Student: Which surface of the target does this binder cover? The target is an immunity MXAN-0049 domain-containing protein from Paenibacillus, and the design is a minibinder.

Target: MYYFRLQQDKRFFDSLRLEQVSRDMEIDERNIVFVKDDGEQPVYLDFIDHPRWLVSDRMKGLLEKYDRFLRFYSAVLTGRSTQRQDIYWFMEPGVADCLSERTQVDASGALRPLVLAETKVRRERIFRVAGVKEDILIVRLDVAESLQRRGFTGLHFTPVELA

Starting binder: NDFDDLDDEDERRVLRRLERFAAELRRELKAAGARDIRVEIIGMKDPDDDDYYFAIYVSFTNPGGERVQAFLLFSFDDDGRARVRR

The two are predicted to dock like this:
């Protein structure tokens, strides 16, 4: 089976700007997240990966069907100026020890290449890569195909080598 | 064995059409100078509608010696005609 790294589409990187969200913040069961909307109109993407993984309610509904162990914590995105409210979800996937010994790390700490060990990912459909500084989200081909077919916005898939 | 669960003649018909497409793709790549060609049909079940969906994985070494790979995804119309999507 084939795997992809899922990242936010870089063309929309600043299209939805979240206030006071950080990579290391503690996430409650319910969260209120303010959106900077006093200037350029936000684009409410289905998938946001910076500073944390956040998915639309529609995308959550699909992903739950592929992996019942995904953890989701509600995030009501609230427009600072418009007071528009949208239900989103912080997503915390399972963490997998999945790297092949063929994975190499460059001088900046990035994985070049990122290589998965096929025997270690046999059961996983959606997971975070363990043991690396970078936040790497991996999805199986069936999940990727399903997301693309349904037209969710903000997604970019990069094939990942298996060894 | 990914196709053992096909119990719909329409799905089997789609698979046969994809097999022909994959064979033609292999021939075209070979004619264009590609080497070490791999073409694989992949079947996937959808959790919402319980239908099979298909992809074709293709990889090859181009004439310049670079390894190329792609996933071809398909949309099917009401008549079962396949279209490549990205």

Tutor: It covers the target's N-terminal Tyr2 and Phe4, nearby Pro159, and helical stretches around Lys65 and from Leu141 to Arg150. The structures and binding changes here all come from computed models, and none is measured.

Student: Does the binder's Glu40 to Asp variant retain less predicted affinity than the starting design, our parent sequence?

Tutor: No, it retains about the same, so the parent stays. Glu40, on the first strand, hydrogen bonds to the target's Tyr2 and rests against it. The shorter Asp keeps the bond but loses the packing, which apparently matters little.

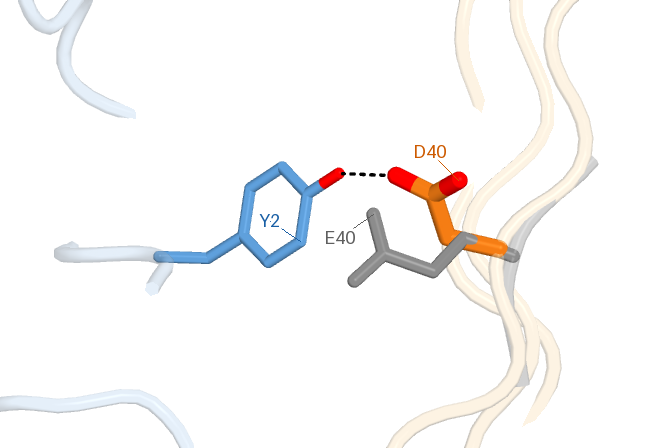
Glu40 to Asp beside the target's Tyr2, with the old side chain gray, the new one orange and target residues blue. Each close-up shows one of several predicted models, with close polar atoms joined by dashes; the text goes by what most predictions agree on, which may be fewer bonds.

Student: A colleague expects poorer binding from Ile42 to Val, Asp46 to Gly, Tyr57 to Ile and Arg86 to Thr together. Is that the prediction?

Tutor: Yes, far poorer, with no reliable bound arrangement. In the parent, Ile42 and Tyr57 lie against the target's Tyr2, Ile42 also meets Leu141, and Arg86 makes a backbone hydrogen bond with Gln148. Gly cannot replace Asp46's salt bridges to the target's Arg149 and Arg150, but any of the mutations could contribute.

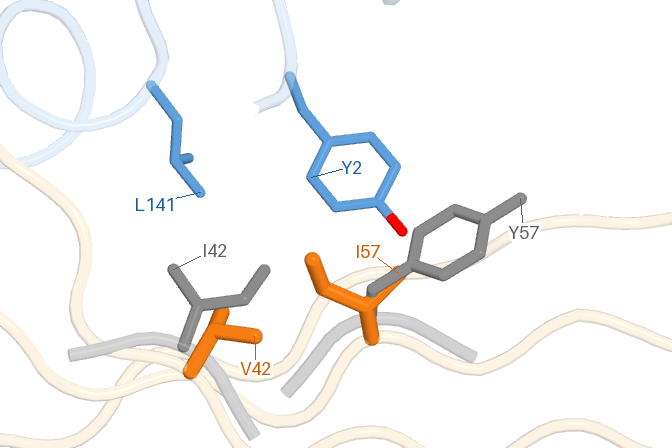
Ile42 to Val and Tyr57 to Ile, laid onto the parent's pose near the target's Tyr2 and Leu141.

Student: What's the verdict on Asp46 to Glu, Tyr53 to Glu, Gln69 to Arg and Arg86 to Leu?

Tutor: Unfavourable, with weaker predicted binding. Glu46 keeps both arginine bridges, and Glu53 lies against the target's Arg149 as Tyr did, but both put negative charge near the target's Glu145, so repulsion is plausible. The binder also loses its position 86 bond to Gln148 and Asp48's bridge to Arg150. Position 69 only grazes the target either way.

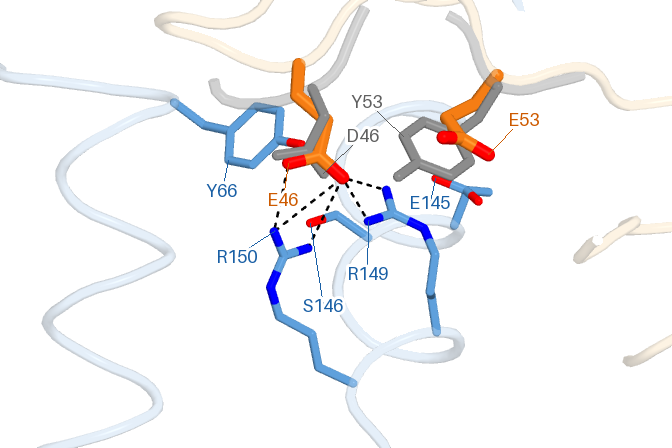
Asp46 to Glu and Tyr53 to Glu near the target's Glu145, Arg149 and Arg150.

Student: With Arg38 to Glu, Pro47 to Ile, Gln69 to Ser and Phe71 to Tyr, is the binder predicted to bind more tightly?

Tutor: No; predicted binding is much weaker, and the complex becomes uncertain. The parent's Arg38 hydrogen bonds to the target's Tyr2, and Pro47 sits against Lys65 and Tyr66. Phe71 nestles among the target's Tyr2, Phe4, Leu141 and Pro159, where an added hydroxyl may fit badly, though this variant cannot isolate that.

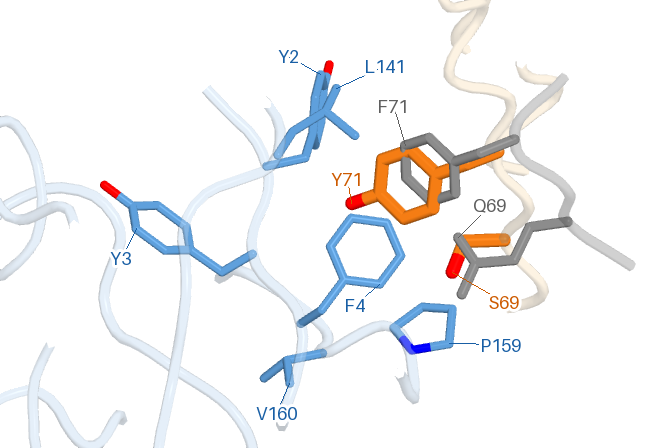
Phe71 to Tyr and Gln69 to Ser near the target's Tyr2, Phe4, Leu141 and Pro159.

Student: In which direction does Phe71 to Arg alone push predicted binding?

Tutor: Steeply downward, leaving no trustworthy pose. This third-strand position faces a largely nonpolar cluster on the target. Arg replaces a flat hydrophobic ring with a flexible, charged chain that is costly to bury, which probably explains the loss.

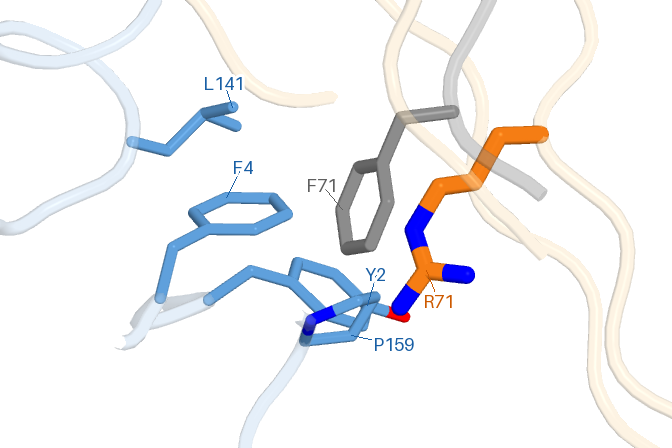
Phe71 to Arg among the target's Tyr2, Phe4, Leu141 and Pro159.

Student: If a variant with Glu40 to Lys, Asp46 to Lys, Pro47 to Val and Arg85 to Tyr were built, would it beat the parent sequence?

Tutor: Probably not; it is predicted to fall far short, without a dependable complex. Lys46 would bring positive charge to the target arginines that Asp paired with, and Tyr85 cannot keep Arg85's salt bridge to the target's Glu145. The binder's Glu40 and Pro47 contacts are also at risk, so the blame cannot be divided.

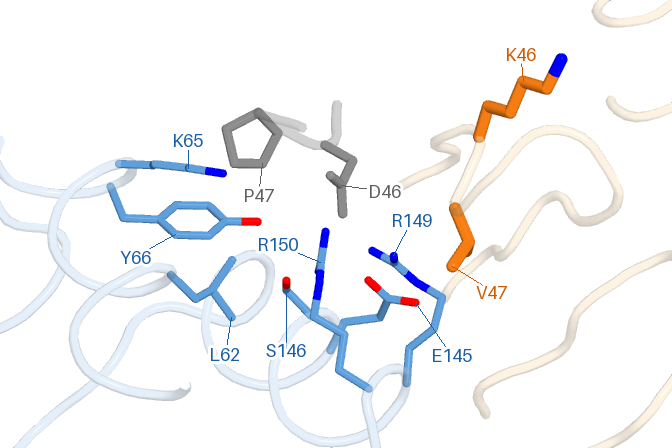
Pro47 to Val and Asp46 to Lys, laid onto the parent's pose near the target's Lys65, Tyr66, Arg149 and Arg150.

Student: Does combining Ile42 to Leu, Asp48 to Ala, Tyr53 to Leu and Phe71 to His leave less predicted affinity?

Tutor: Yes, far less, and the binder's placement is unresolved. Ala cannot form Asp48's salt bridges to the target's Lys65 and Arg150, while His71 offers the nonpolar cluster a smaller, more polar ring. The leucines also reshape side chains that met the target's Tyr2, Leu141 and Arg149. These effects are inseparable here.

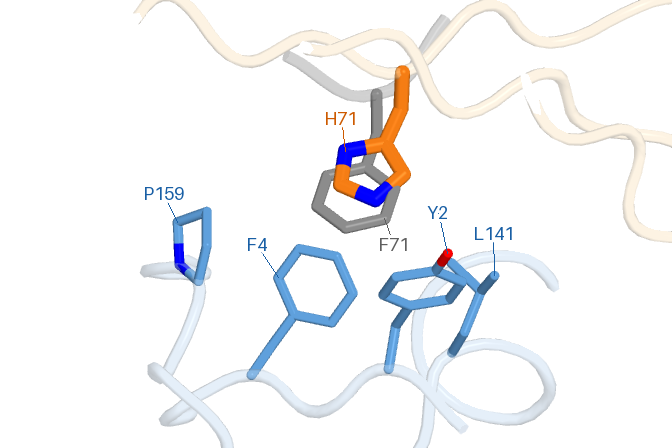
Phe71 to His among the target's Tyr2, Phe4, Leu141 and Pro159.

Student: My colleague also expects poorer binding from Arg38 to Met, Asp46 to Asn, Pro47 to Val and Arg85 to Ile. Do the predictions agree?

Tutor: Yes, by a wide margin, with no convincing pose. Asn46 resembles Asp but lacks its charge, and Ile85 cannot pair with the target's Glu145. Met38 is a poor hydrogen-bond partner for the target's Tyr2, and Val47 gives up proline's rigidity. Several may contribute.

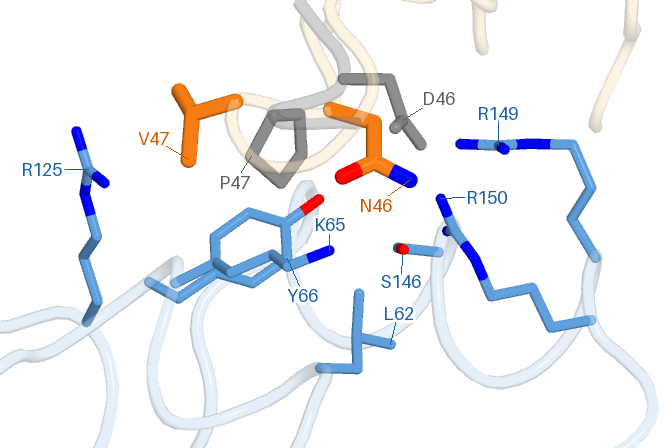
Pro47 to Val and Asp46 to Asn, laid onto the parent's pose near the target's Lys65, Tyr66, Arg149 and Arg150.

Student: What's the verdict on Met44 to Leu?

Tutor: Favourable: predicted binding improves, and this becomes the parent sequence. Both side chains reach from the binder's loop to the target's Leu141, Asp142 and Glu145. The binder's Lys45 also gains a backbone hydrogen bond with the target's Tyr66. Perhaps the branched, less flexible Leu settles the loop while keeping its hydrophobic contact.

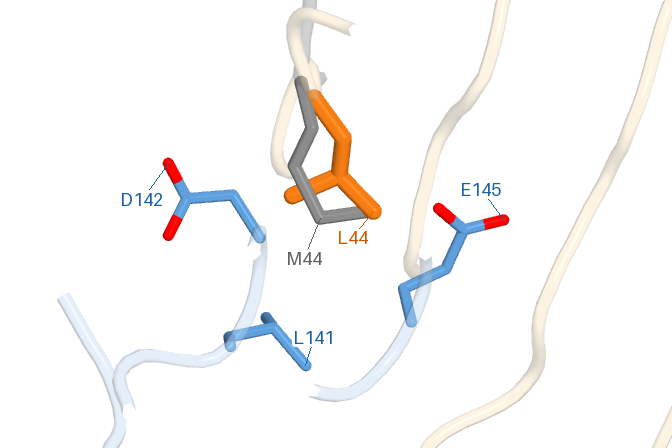
Met44 to Leu against the target's Leu141, Asp142 and Glu145.

Student: Do Leu15 to Ala, Tyr53 to His, Tyr57 to Gln and Leu73 to Phe give tighter predicted binding than that parent?

Tutor: Yes, it is tighter, and all four are carried forward. On the second strand, His53 and Gln57 keep the tyrosines' packing and add hydrogen bonds to the target's Arg149 and Tyr2, respectively. Leu73 met only the target's Glu145, whereas the larger Phe also reaches Leu141 and Gln148.

The binder's Asp46 gains a hydrogen bond to Ser146, and its Asp49 a salt bridge to Arg149. Position 15, in the binder's helix, makes no lasting target contact. No single mutation can take the credit.

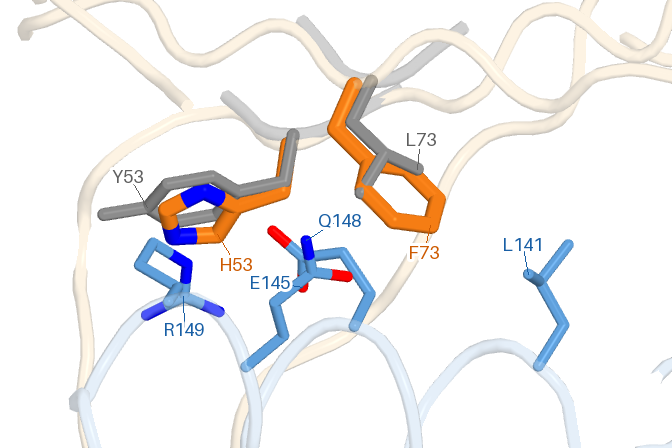
Leu73 to Phe and Tyr53 to His near the target's Leu141, Glu145, Gln148 and Arg149.

Student: Which way does Leu44 to Ser move predicted binding?

Tutor: Far downward, with no reliable complex. Small, polar Ser probably cannot cover the target's Leu141 and the nonpolar stems of Asp142 and Glu145, as both Leu and Met could.

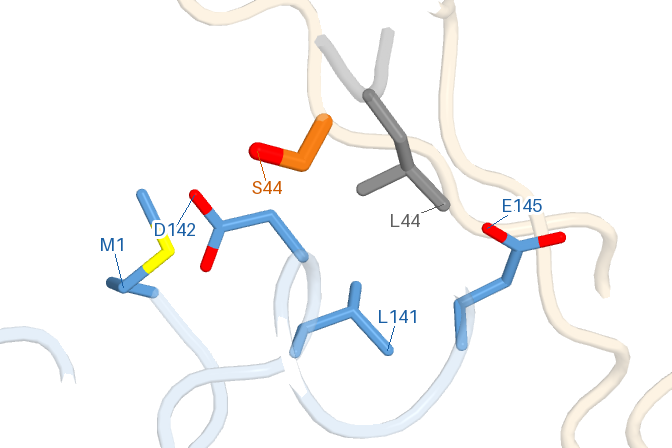
Leu44 to Ser near the target's Met1, Leu141, Asp142 and Glu145.

Student: Would an Ala55 to Val variant be expected to beat the parent sequence?

Tutor: Probably not; it is predicted to fall short. Ala55, on the second strand, just brushes the target's Leu141, and Val presses against it. Yet the binder's Asp46 now lies near the target's like-charged Glu145. The added bulk may shift the fit unfavourably despite making more contact.

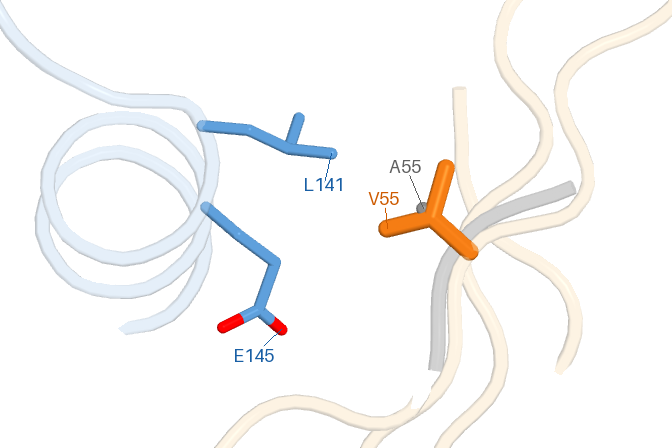
Ala55 to Val beside the target's Leu141 and Glu145.

Student: Does the variant with Lys45 to Met, His53 to Gln, Ala55 to Gly and Phe73 to His retain less predicted affinity?

Tutor: Yes, much less, and its pose is uncertain. It alters His53's contact with the target's Arg149 and makes the ring against Leu141 smaller and more polar. Lys45 and Ala55 only skim the target, though Gly could loosen the strand. The cause remains unassigned.

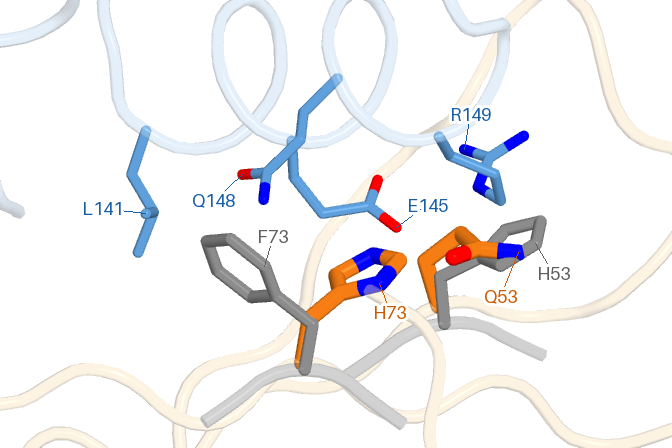
Phe73 to His and His53 to Gln, laid onto the parent's pose near the target's Leu141, Glu145, Gln148 and Arg149.

Student: Is my colleague right to expect poorer binding from Arg20 to Lys?

Tutor: No, predicted binding is comparable, and the parent stays. This helix position keeps its charge and has no steady target contact either way. The binder's Phe73 loses touch with the target's Gln148, with no evident cost.

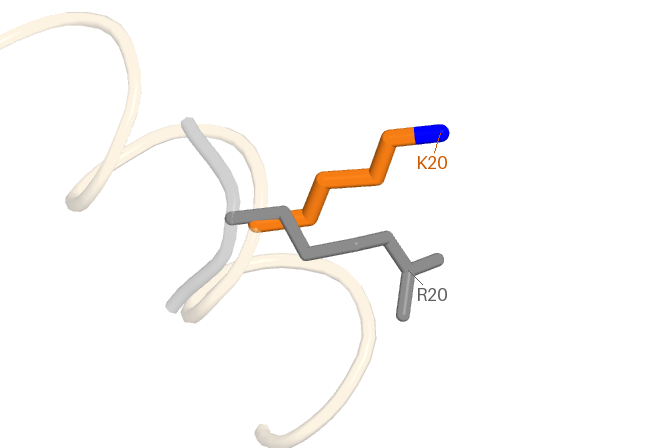
Arg20 to Lys, with no target residue close enough to draw.

Student: What's the verdict on Ile42 to Thr, His53 to Tyr, Gln57 to Leu and Arg85 to Lys?

Tutor: Very unfavourable: predicted binding is far weaker, with no credible pose. Thr42 brings polarity where Ile meets the target's Met1, Tyr2 and Leu141, and Leu57 cannot make Gln's side-chain hydrogen bond to Tyr2. Tyr53 was tolerated earlier and Lys85 keeps its charge, but neither can be cleared in this combination.

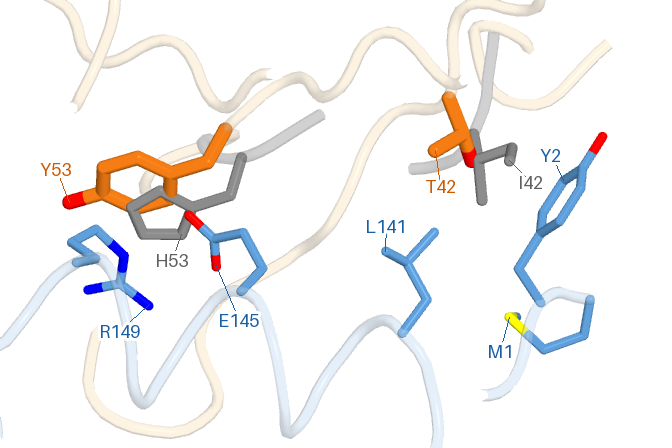
His53 to Tyr and Ile42 to Thr near the target's Met1, Tyr2, Leu141 and Arg149.

Student: Is Ser75 to Asp predicted to bind more tightly than the parent sequence?

Tutor: No; predicted binding is weaker. Ser75, on the third strand, lightly touches the target's Glu145 and Arg149. Asp gains a salt bridge to Arg149 but sits close to Glu145, and that repulsion seems to outweigh the gain.

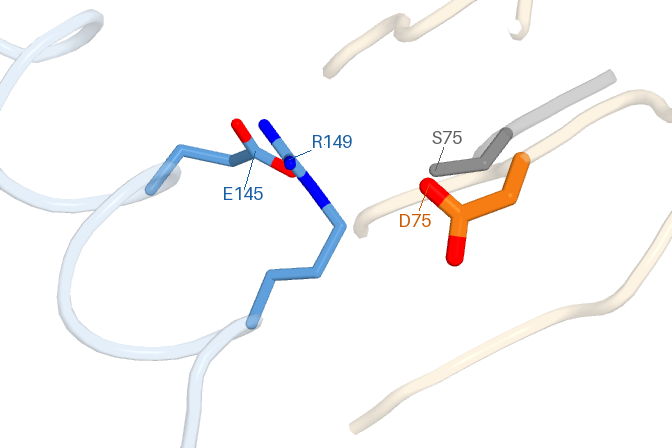
Ser75 to Asp near the target's Glu145 and Arg149.

Student: Which design comes out best overall?

Tutor: The one carrying Leu15 to Ala, Met44 to Leu, Tyr53 to His, Tyr57 to Gln and Leu73 to Phe. It is predicted to bind better than the start, with a confidently modelled interface.

Final binder: NDFDDLDDEDERRVARRLERFAAELRRELKAAGARDIRVEIIGLKDPDDDDYHFAIQVSFTNPGGERVQAFLFFSFDDDGRARVRR

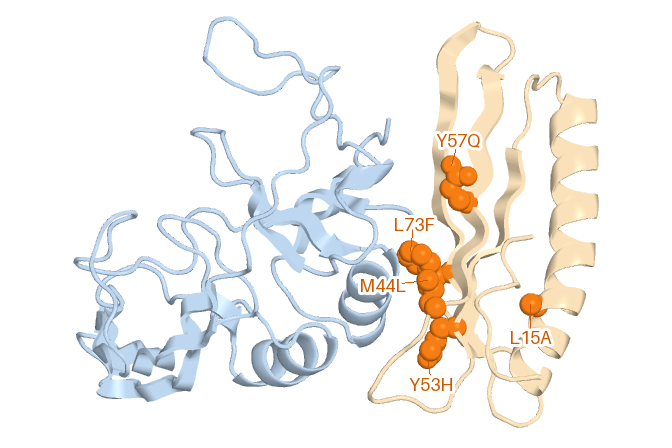
The final complex, with the target pale blue, the binder pale orange and side chains that differ from the start as orange spheres.

Student: So what does this target want from a binder?

Tutor: The predictions favour hydrophobic cover around the target's Leu141 and Tyr2. The clearest evidence is for the binder's Phe71 and Leu44, with Ile42 and Phe73 supported only by combined mutations. Around them, the favoured design hydrogen bonds to Tyr2 through Glu40 and Gln57, and to Arg149 through His53. Its loop sets Pro47 against the target's Lys65 and Tyr66 and presents Asp46, Asp48 and Asp49 to Lys65, Arg149 and Arg150, while the binder's Arg85 pairs with Glu145.

The predictions argue against Arg at binder position 71, a small polar residue at 44, extra bulk at 55, and new negative charge near the target's Glu145, even when it earns a salt bridge.